Mutating a nanobody against a DUF4258 domain protein

The target was a bacterial DUF4258 domain-containing protein, with this sequence: MELPDQQAFIDRKARENIEHPDGTQMDGSRHAITEMIQDQLTRSEVETALADCEIIEDYPTTHRSLPDCLVLGRLPNTQPLHAVAAIDEARDRIFVVTIYRPSPKRWEHDWRTRKSLLS

Its binding site spanned helices, strands and loops, and mixed charged side chains with nonpolar surface and exposed backbone. The binder, a nanobody of 118 residues, started as: QVQLQESGGGLVQPGGSLRLSCAASGFTSNVRQMSWVRQAPGEGREWVSSIYPRINRIYYADSVKGRFTIARDNVKNTLYLLMDSLKSDDTAVYYCARVLYDTGVISWGQGTQVTVSS

This is the structural model for those sequences.
Amino acid sequence: MELPDQQAFIDRKARENIEHPDGTQMDGSRHAITEMIQDQLTRSEVETALADCEIIEDYPTTHRSLPDCLVLGRLPNTQPLHAVAAIDEARDRIFVVTIYRPSPKRWEHDWRTRKSLLS
Amino acid sequence: QVQLQESGGGLVQPGGSLRLSCAASGFTSNVRQMSWVRQAPGEGREWVSSIYPRINRIYYADSVKGRFTIARDNVKNTLYLLMDSLKSDDTAVYYCARVLYDTGVISWGQGTQVTVSS
Repeated sequence: MELPDQQAFIDRKARENIEHPDGTQMDGSRHAITEMIQDQLTRSEVETALADCEIIEDYPTTHRSLPDCLVLGRLPNTQPLHAVAAIDEARDRIFVVTIYRPSPKRWEHDWRTRKSLLS
Repeated sequence: QVQLQESGGGLVQPGGSLRLSCAASGFTSNVRQMSWVRQAPGEGREWVSSIYPRINRIYYADSVKGRFTIARDNVKNTLYLLMDSLKSDDTAVYYCARVLYDTGVISWGQGTQVTVSS
């Protein structure tokens, strides 16, 4: 699946999840759920940010893993949100592996460009 | 760079109403999010309300729910904040903010002063 098709898949499933938030369109790992609680993010805020997000990095797959990507979205309070999302074509769903607020120590002000390792 | 210009601020008594406007010059497409953020004297910025035009979602801070209404006029490319039941705690400079797709940077207006005083 090419990058434009990956973005279209995420957009479709995340928007369908807003209409039918029953876990069949989008589900999350126990780790991602724990991160939401620790960061005091509601499910509604995260689902909204992901429904209107951009893929900013592709991650190499292993033989046994789904294609993963890093997405950038915006929380209602204007803060950036990053999530690692796996594309599960076979189950026609997104699986959220991890969620975090990007750090300005590691990311430029656009939240999509990594800072140099030598800085 | 797109310019954002707020207007409609002023002096109002407690319990009063006010409508803020934010005019955006240029294009109306490619908008991820528009927001109102306020700053009281000597305090940090406090988020008030946001709208996501593409997915038709609106959010309010708990402190303003039921009193404030955010609205967007796509034809005029203008964001509004309708403020009812104003309290002295609402006294602040109110800023319009805009996030476009493609950038992660928030564009800010110059702000408009709202003063709620007897």

All structures and binding outcomes here were computed, and none was measured in an assay. Residues are numbered sequentially along each chain, without an antibody numbering scheme.

In the starting design, binder residues Q33, W47, S50 and Y52 hydrogen-bonded to the target backbone from R74 to P76. Binder R57 and Y59 lay against the helix carrying target T48, and binder R32 formed a salt bridge with target E54. Each variant was made from the best design so far and compared with it, and the mutations fell in the nanobody's binding loops, CDR1, CDR2 and CDR3.

Binding was first evaluated for Y52M and I55R in CDR2 with V99S in CDR3, which together hurt predicted binding badly. Binder Y52 had touched target T48 and P76 and bonded to the backbone of R74 and L75, while binder I55 had rested on target R15, A51 and D52, and binder V99 on target R74. The variant could not be placed reliably. Losing the tyrosine's hydrogen bonds or bringing a positive charge near target R15 may have contributed.

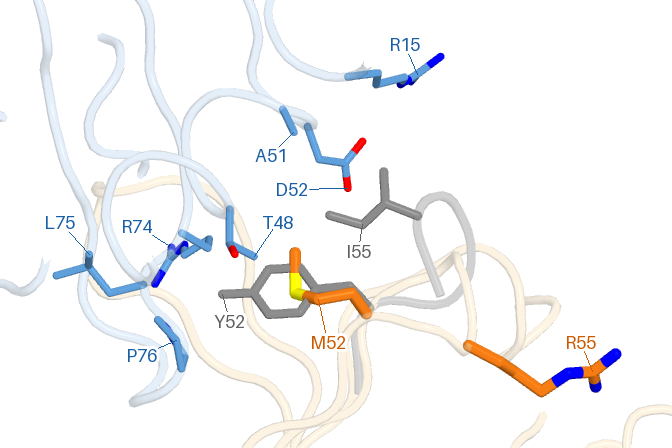
Binder I55R and Y52M laid onto the earlier pose, with old side chains in gray, new ones in orange, and target residues including R15, T48 and P76 in blue. Each close-up shows one of several predicted models, with close polar atoms joined by dashes; some don't hold up in repeat predictions, and the text doesn't count them.

In terms of predicted binding, R57W in CDR2 with V99E and G104D in CDR3 was a large step backward. Binder R57 had lain on target T48, while binder V99 and the backbone of G104 had engaged target R74. No dependable complex emerged. Acidic residues might seem natural partners for an arginine, but they are costly to bury unless their geometry is favorable.

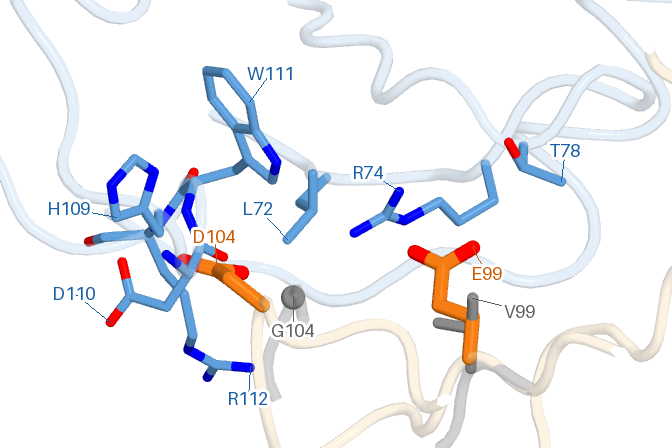
Binder G104D and V99E laid onto the earlier pose, near target L72, R74 and D110.

The calculation for S50Y in CDR2 gave much weaker binding. The binder's small serine had hydrogen-bonded to the backbone of target P76, and with tyrosine the binding mode became uncertain. The ring was probably too large for a position so close to the target's main chain.

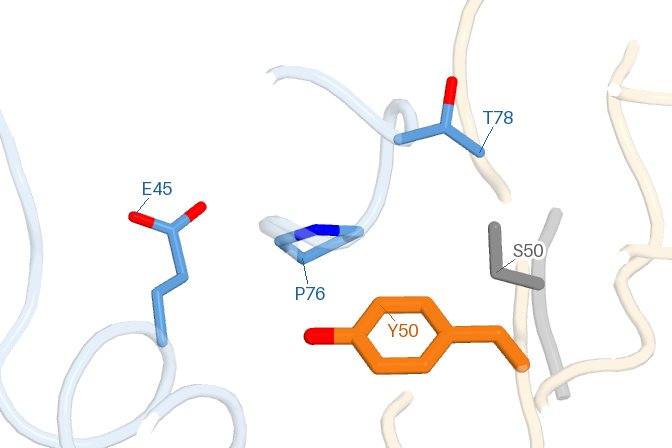
Binder S50Y with target E45, P76 and T78.

Combining R32H in CDR1 with S50Y and I55V greatly harmed predicted binding. Binder R32 had contacted target D52, E54 and R74, and histidine is shorter and usually uncharged, while valine trimmed the side chain facing target A51. There was no trustworthy pose to inspect. Since S50Y had been damaging alone, the result said little about the other mutations.

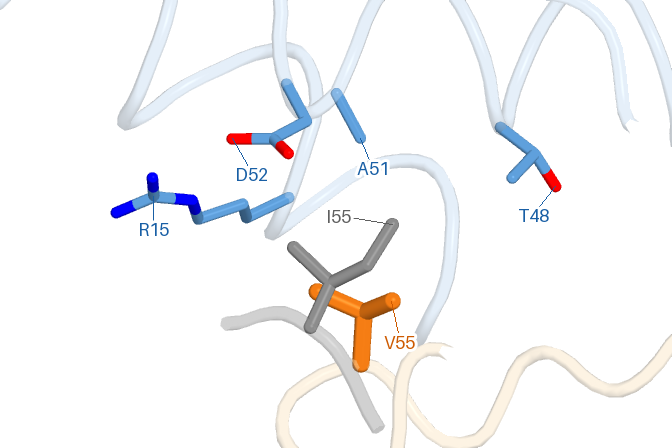
Binder I55V laid onto the earlier pose, beside target R15, T48, A51 and D52.

S35K in CDR1 with V99L and G104E was a major setback in modelled binding. Binder S35 had only grazed target P76 and T78, and the other two positions had met target R74. The new contacts could not be established. All three side chains grew and two gained a charge, so crowding and charge burial were both plausible causes.

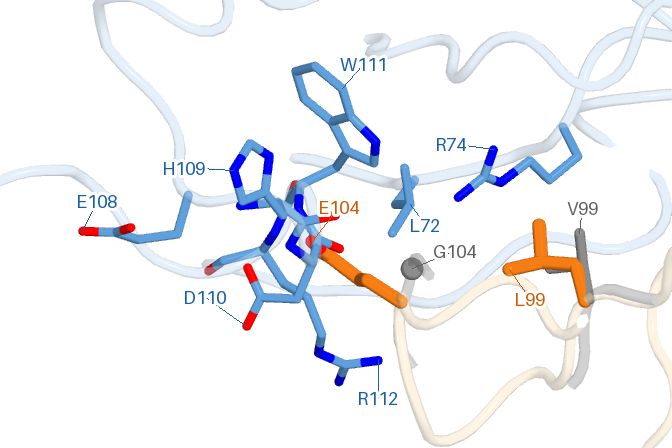
Binder G104E and V99L laid onto the earlier pose, near target L72, R74 and R112.

Far weaker binding was computed for S35G with R57Y. The pair removed the binder's slight side-chain contact with target P76 and T78 and exchanged the flexible arginine on target T48 for a rigid ring. The nanobody found no convincing placement. An aromatic residue may fit poorly at binder position 57, although neither tyrosine nor tryptophan was tested there alone.

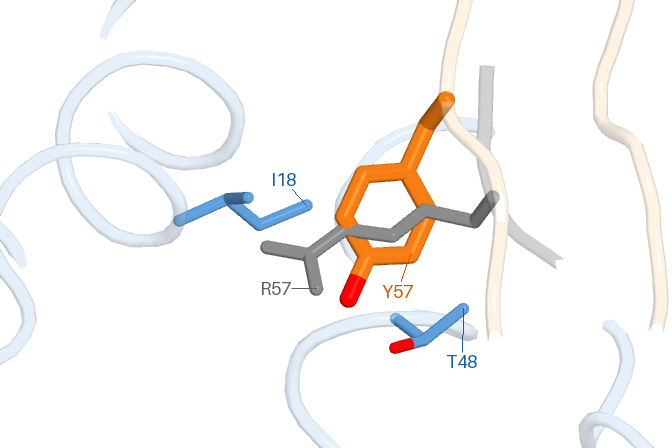
Binder R57Y with target I18 and T48.

Binding was evaluated for S35F, which neither clearly helped nor hurt in the prediction. The phenylalanine packed against target T78, which serine had hardly reached, but hydrogen bonds from binder Q33 to target P76 and from binder Y59 to target S44 disappeared. Gain and loss apparently balanced, and the mutation was not kept.

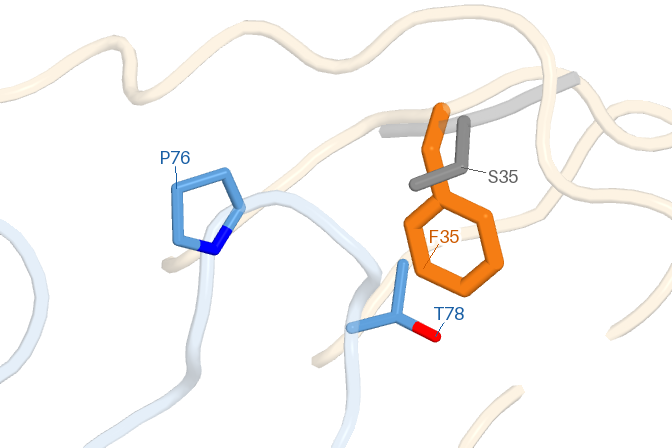
Binder S35F with target P76 and T78.

I106N in CDR3 was essentially neither a gain nor a loss in predicted binding. Isoleucine had brushed target R74 and T78, whereas asparagine hydrogen-bonded to R74, and binder R54 gained a salt bridge with target D52. Such polar contacts may only have repaid the cost of displacing water. The starting design remained the best design so far.

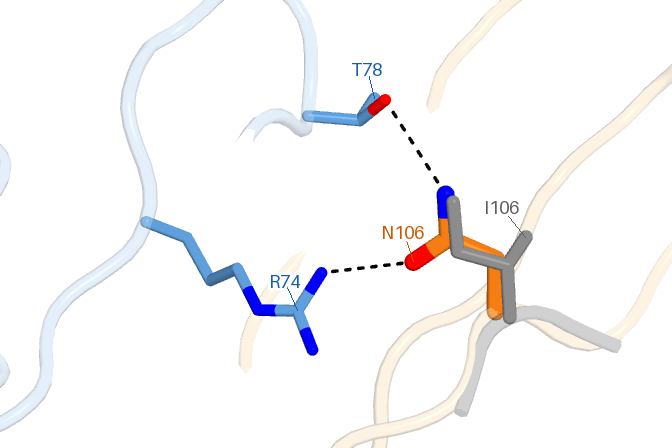
Binder I106N with target R74 and T78.

For R32L with S35Q, computed binding was much weaker. Leucine could not reproduce the salt bridge from binder R32 to target E54, and glutamine added length near target P76 and T78. Without a reliable structure, the effects of the two could not be separated.

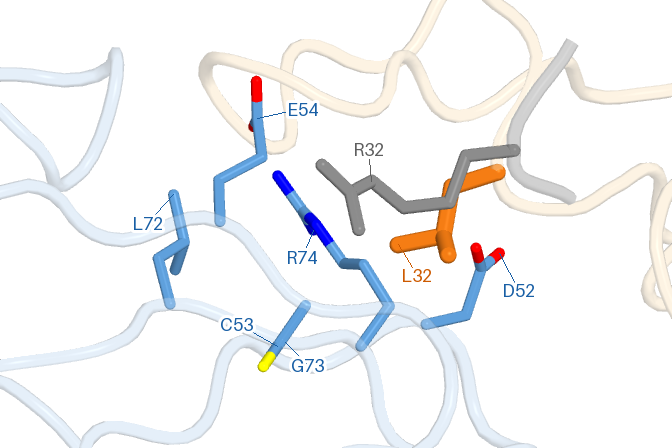
Binder R32L laid onto the earlier pose, beside target D52, E54 and R74.

Pairing S35Q with I55W helped predicted binding. Binder Q35 still made only glancing contact, while W55 kept the isoleucine's contact with target A51 and exchanged R15 and D52 for I18. The pose shifted: binder R57 gained hydrogen bonds to target S44 and T48 and a salt bridge to E47, and binder R32 lost its hold on target D52, E54 and R74. Closer engagement of the helices seemed to outweigh that loss. Both mutations were carried forward.

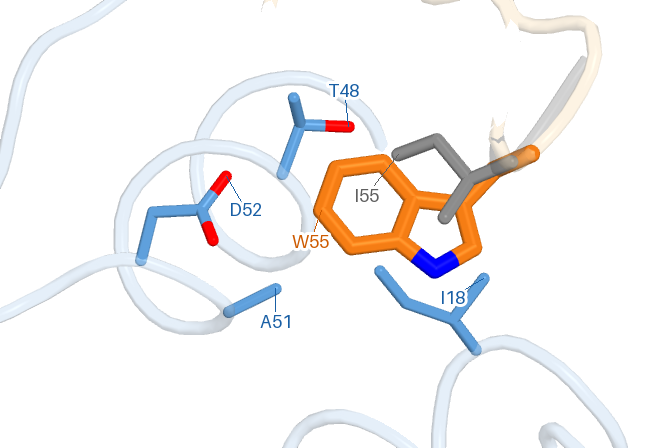
Binder I55W with target I18, T48, A51 and D52, the old binder laid onto the new pose.

Relative to this new design, W55I and R57V with Y101S in CDR3 made a large step backward in predicted binding. Binder W55 had covered target I18 and A51, binder R57 had bonded to target S44, E47 and T48, and binder Y101 had leaned on target D52. The variant had no well-defined position, perhaps because too many supports were removed at once.

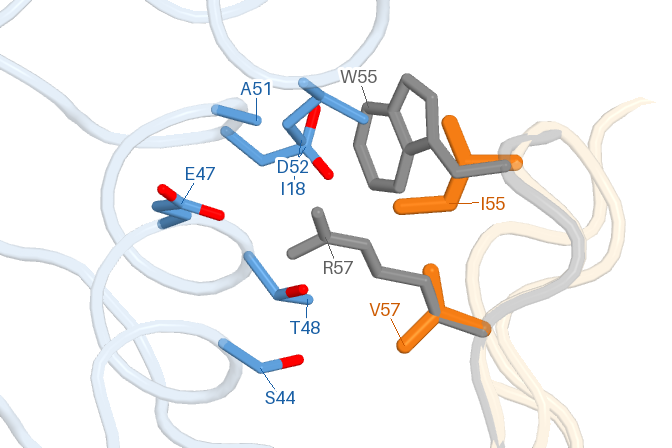
Binder W55I and R57V laid onto the earlier pose, near target I18, E47, T48 and A51.

The calculation for R54A in CDR2 gave far weaker binding. Binder R54 had sat close to target R15, so removing its charge might have relieved repulsion, yet no credible complex resulted. The contacts in the parent design did not explain this loss.

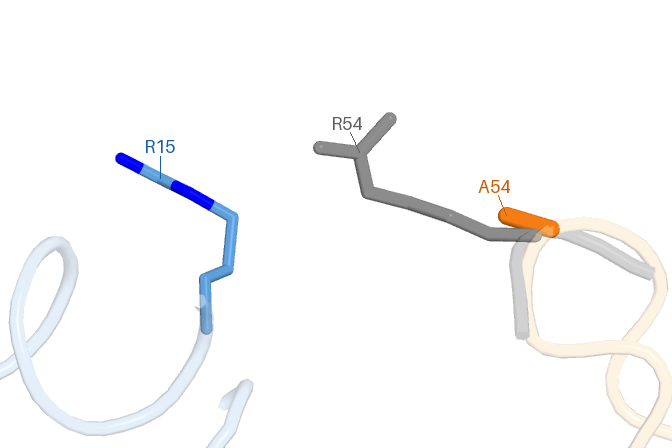
Binder R54A laid onto the earlier pose, beside target R15.

Binding was evaluated for Y52M with Y59L, both in CDR2, which were predicted to hurt it severely. Both binder tyrosines had packed against target T48 and P76, and Y59 had also hydrogen-bonded to target S44 and T48. The resulting pose was uncertain. Methionine and leucine are hydrophobic but lack the ring and hydroxyl, which suggested that hydrophobicity alone was insufficient at one or both positions.

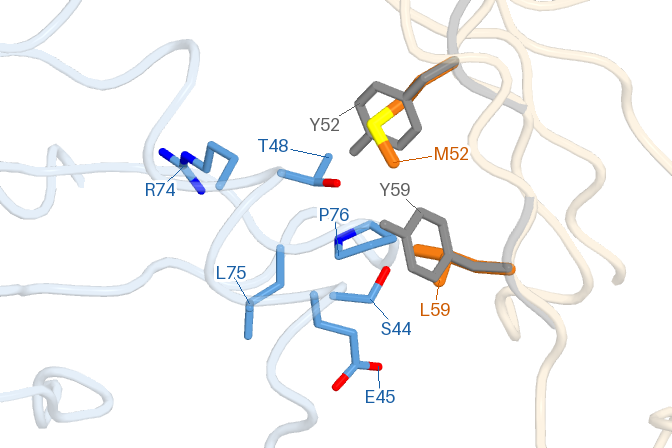
Binder Y59L and Y52M laid onto the earlier pose, near target S44, T48 and P76.

In terms of predicted binding, W55I with Y101S and D102L in CDR3 was an improvement over the best design so far. Binder D102 had made no lasting contact, and in the starting design it had lain near the like-charged target E54. Leucine there packed against target C53, E54, L72 and R74, and its backbone hydrogen-bonded to R74. Binder I55 met target R15, T48 and A51, binder S101 gave up the contact with target D52, and binder R57 lost its salt bridge as R32 regained its own.

W55I and Y101S had fared badly alongside R57V, so the leucine was the likeliest source of the gain, though it was not isolated. All three mutations were kept.

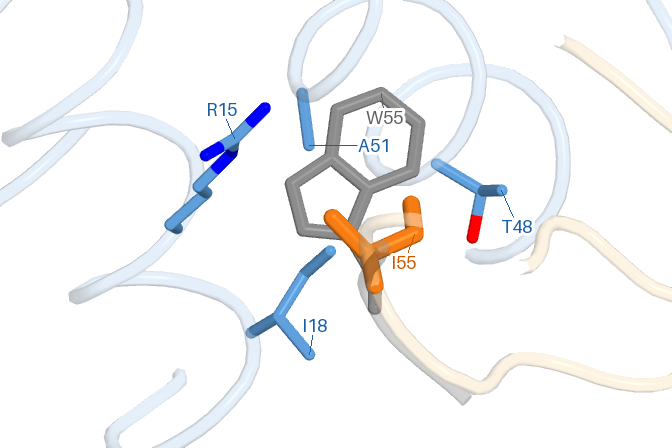
Binder W55I with target R15, I18, T48 and A51, the old binder laid onto the new pose.

Much weaker binding was computed for L102Y. Of the target patch that leucine had covered, tyrosine touched only E54, and the backbone hydrogen bond to target R74 was gone. Binder R32 also lost its salt bridge to target E54. The patch appeared to suit a compact aliphatic side chain better than a long ring with a polar tip.

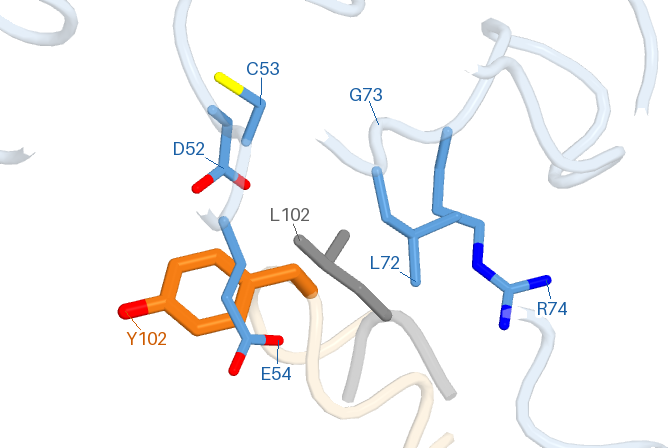
Binder L102Y with target residues including C53, E54, L72 and R74.

R32K, L102F and T103L together did great harm to predicted binding. Binder R32 had formed salt bridges with target D52 and E54, and binder T103, next to L102 in CDR3, had rested on target D110 and R112. No reliable arrangement was found. A poorly fitting ring at binder position 102 would agree with the tyrosine result, but either of the other mutations could have contributed.

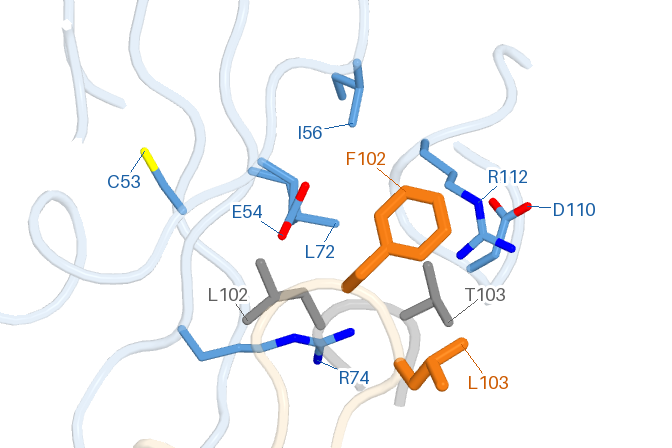
Binder L102F and T103L with target residues including E54, L72, D110 and R112.

R57V on its own was a step forward in modelled binding. Valine gave up the arginine's hydrogen bond to target T48 but still packed against it, and binder Q35 gained a hydrogen bond to target T78. With the salt bridge to target E47 already gone, a short side chain may have supplied the packing at less cost in flexibility. The same mutation had been part of a losing variant that lacked binder L102, so context probably mattered. This became the best design so far.

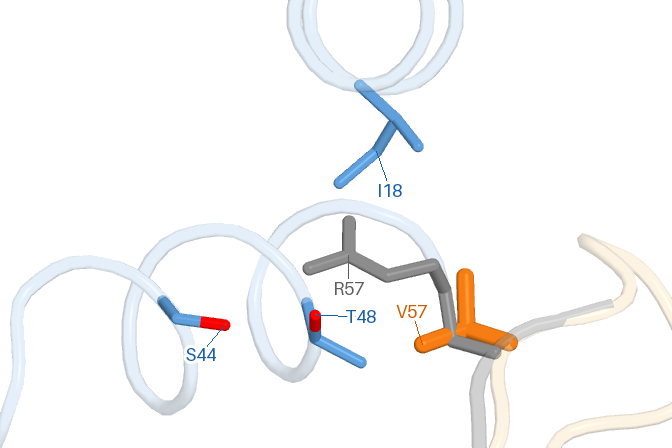
Binder R57V with target I18, S44 and T48.

For S50F, the computation gave far weaker binding. Phenylalanine pressed against target P76 in place of serine's hydrogen bond to its backbone. Binder Q35 and W47 also lost their bonds to that backbone, and Q35 its bond to target T78. As with tyrosine, a ring here probably wedged the surfaces apart.

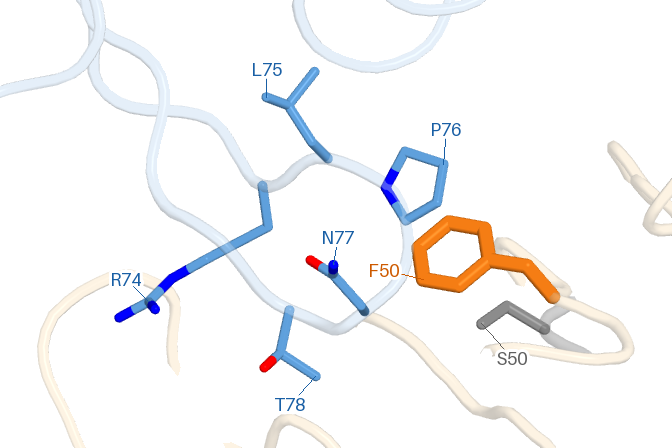
Binder S50F with target R74 through T78.

The best design overall therefore carried S35Q, R57V, Y101S and D102L, with position 55 back at isoleucine, and was predicted to bind far better than the start, through a confidently modelled interface. Its sequence was: QVQLQESGGGLVQPGGSLRLSCAASGFTSNVRQMQWVRQAPGEGREWVSSIYPRINVIYYADSVKGRFTIARDNVKNTLYLLMDSLKSDDTAVYYCARVLSLTGVISWGQGTQVTVSS

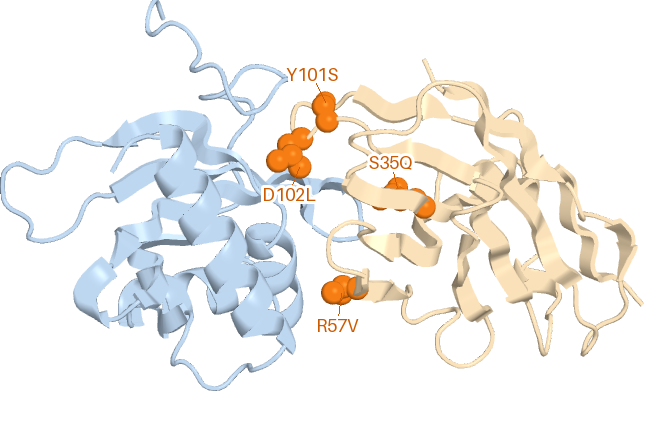
The whole final complex, with the target pale blue, the binder pale orange and the side chains that differ from the start as orange spheres.

The predictions favored a binder that hydrogen-bonded along target R74 to T78, using binder Q33, Q35, W47, Y52 and a small serine at position 50. Against the target helices, they favored binder Y59 for its ring and hydroxyl, a hydrophobic residue at 55 and, in the final context, a compact valine at 57. Binder R32 and R54 supplied positive partners for target D52 and E54. In CDR3, leucine at 102 suited the patch formed by target C53, E54, L72 and R74, with binder T103 against target D110 and R112, while a tyrosine at binder position 101 was dispensable.

The clearest things to avoid in the binder, by these predictions, were aromatic rings at 50, tyrosine at 102 and alanine in place of R54. Acidic residues at 99 or 104, rings at 57, and replacements of R32, Y52 or Y59 were also disfavored, though only in combination with other mutations.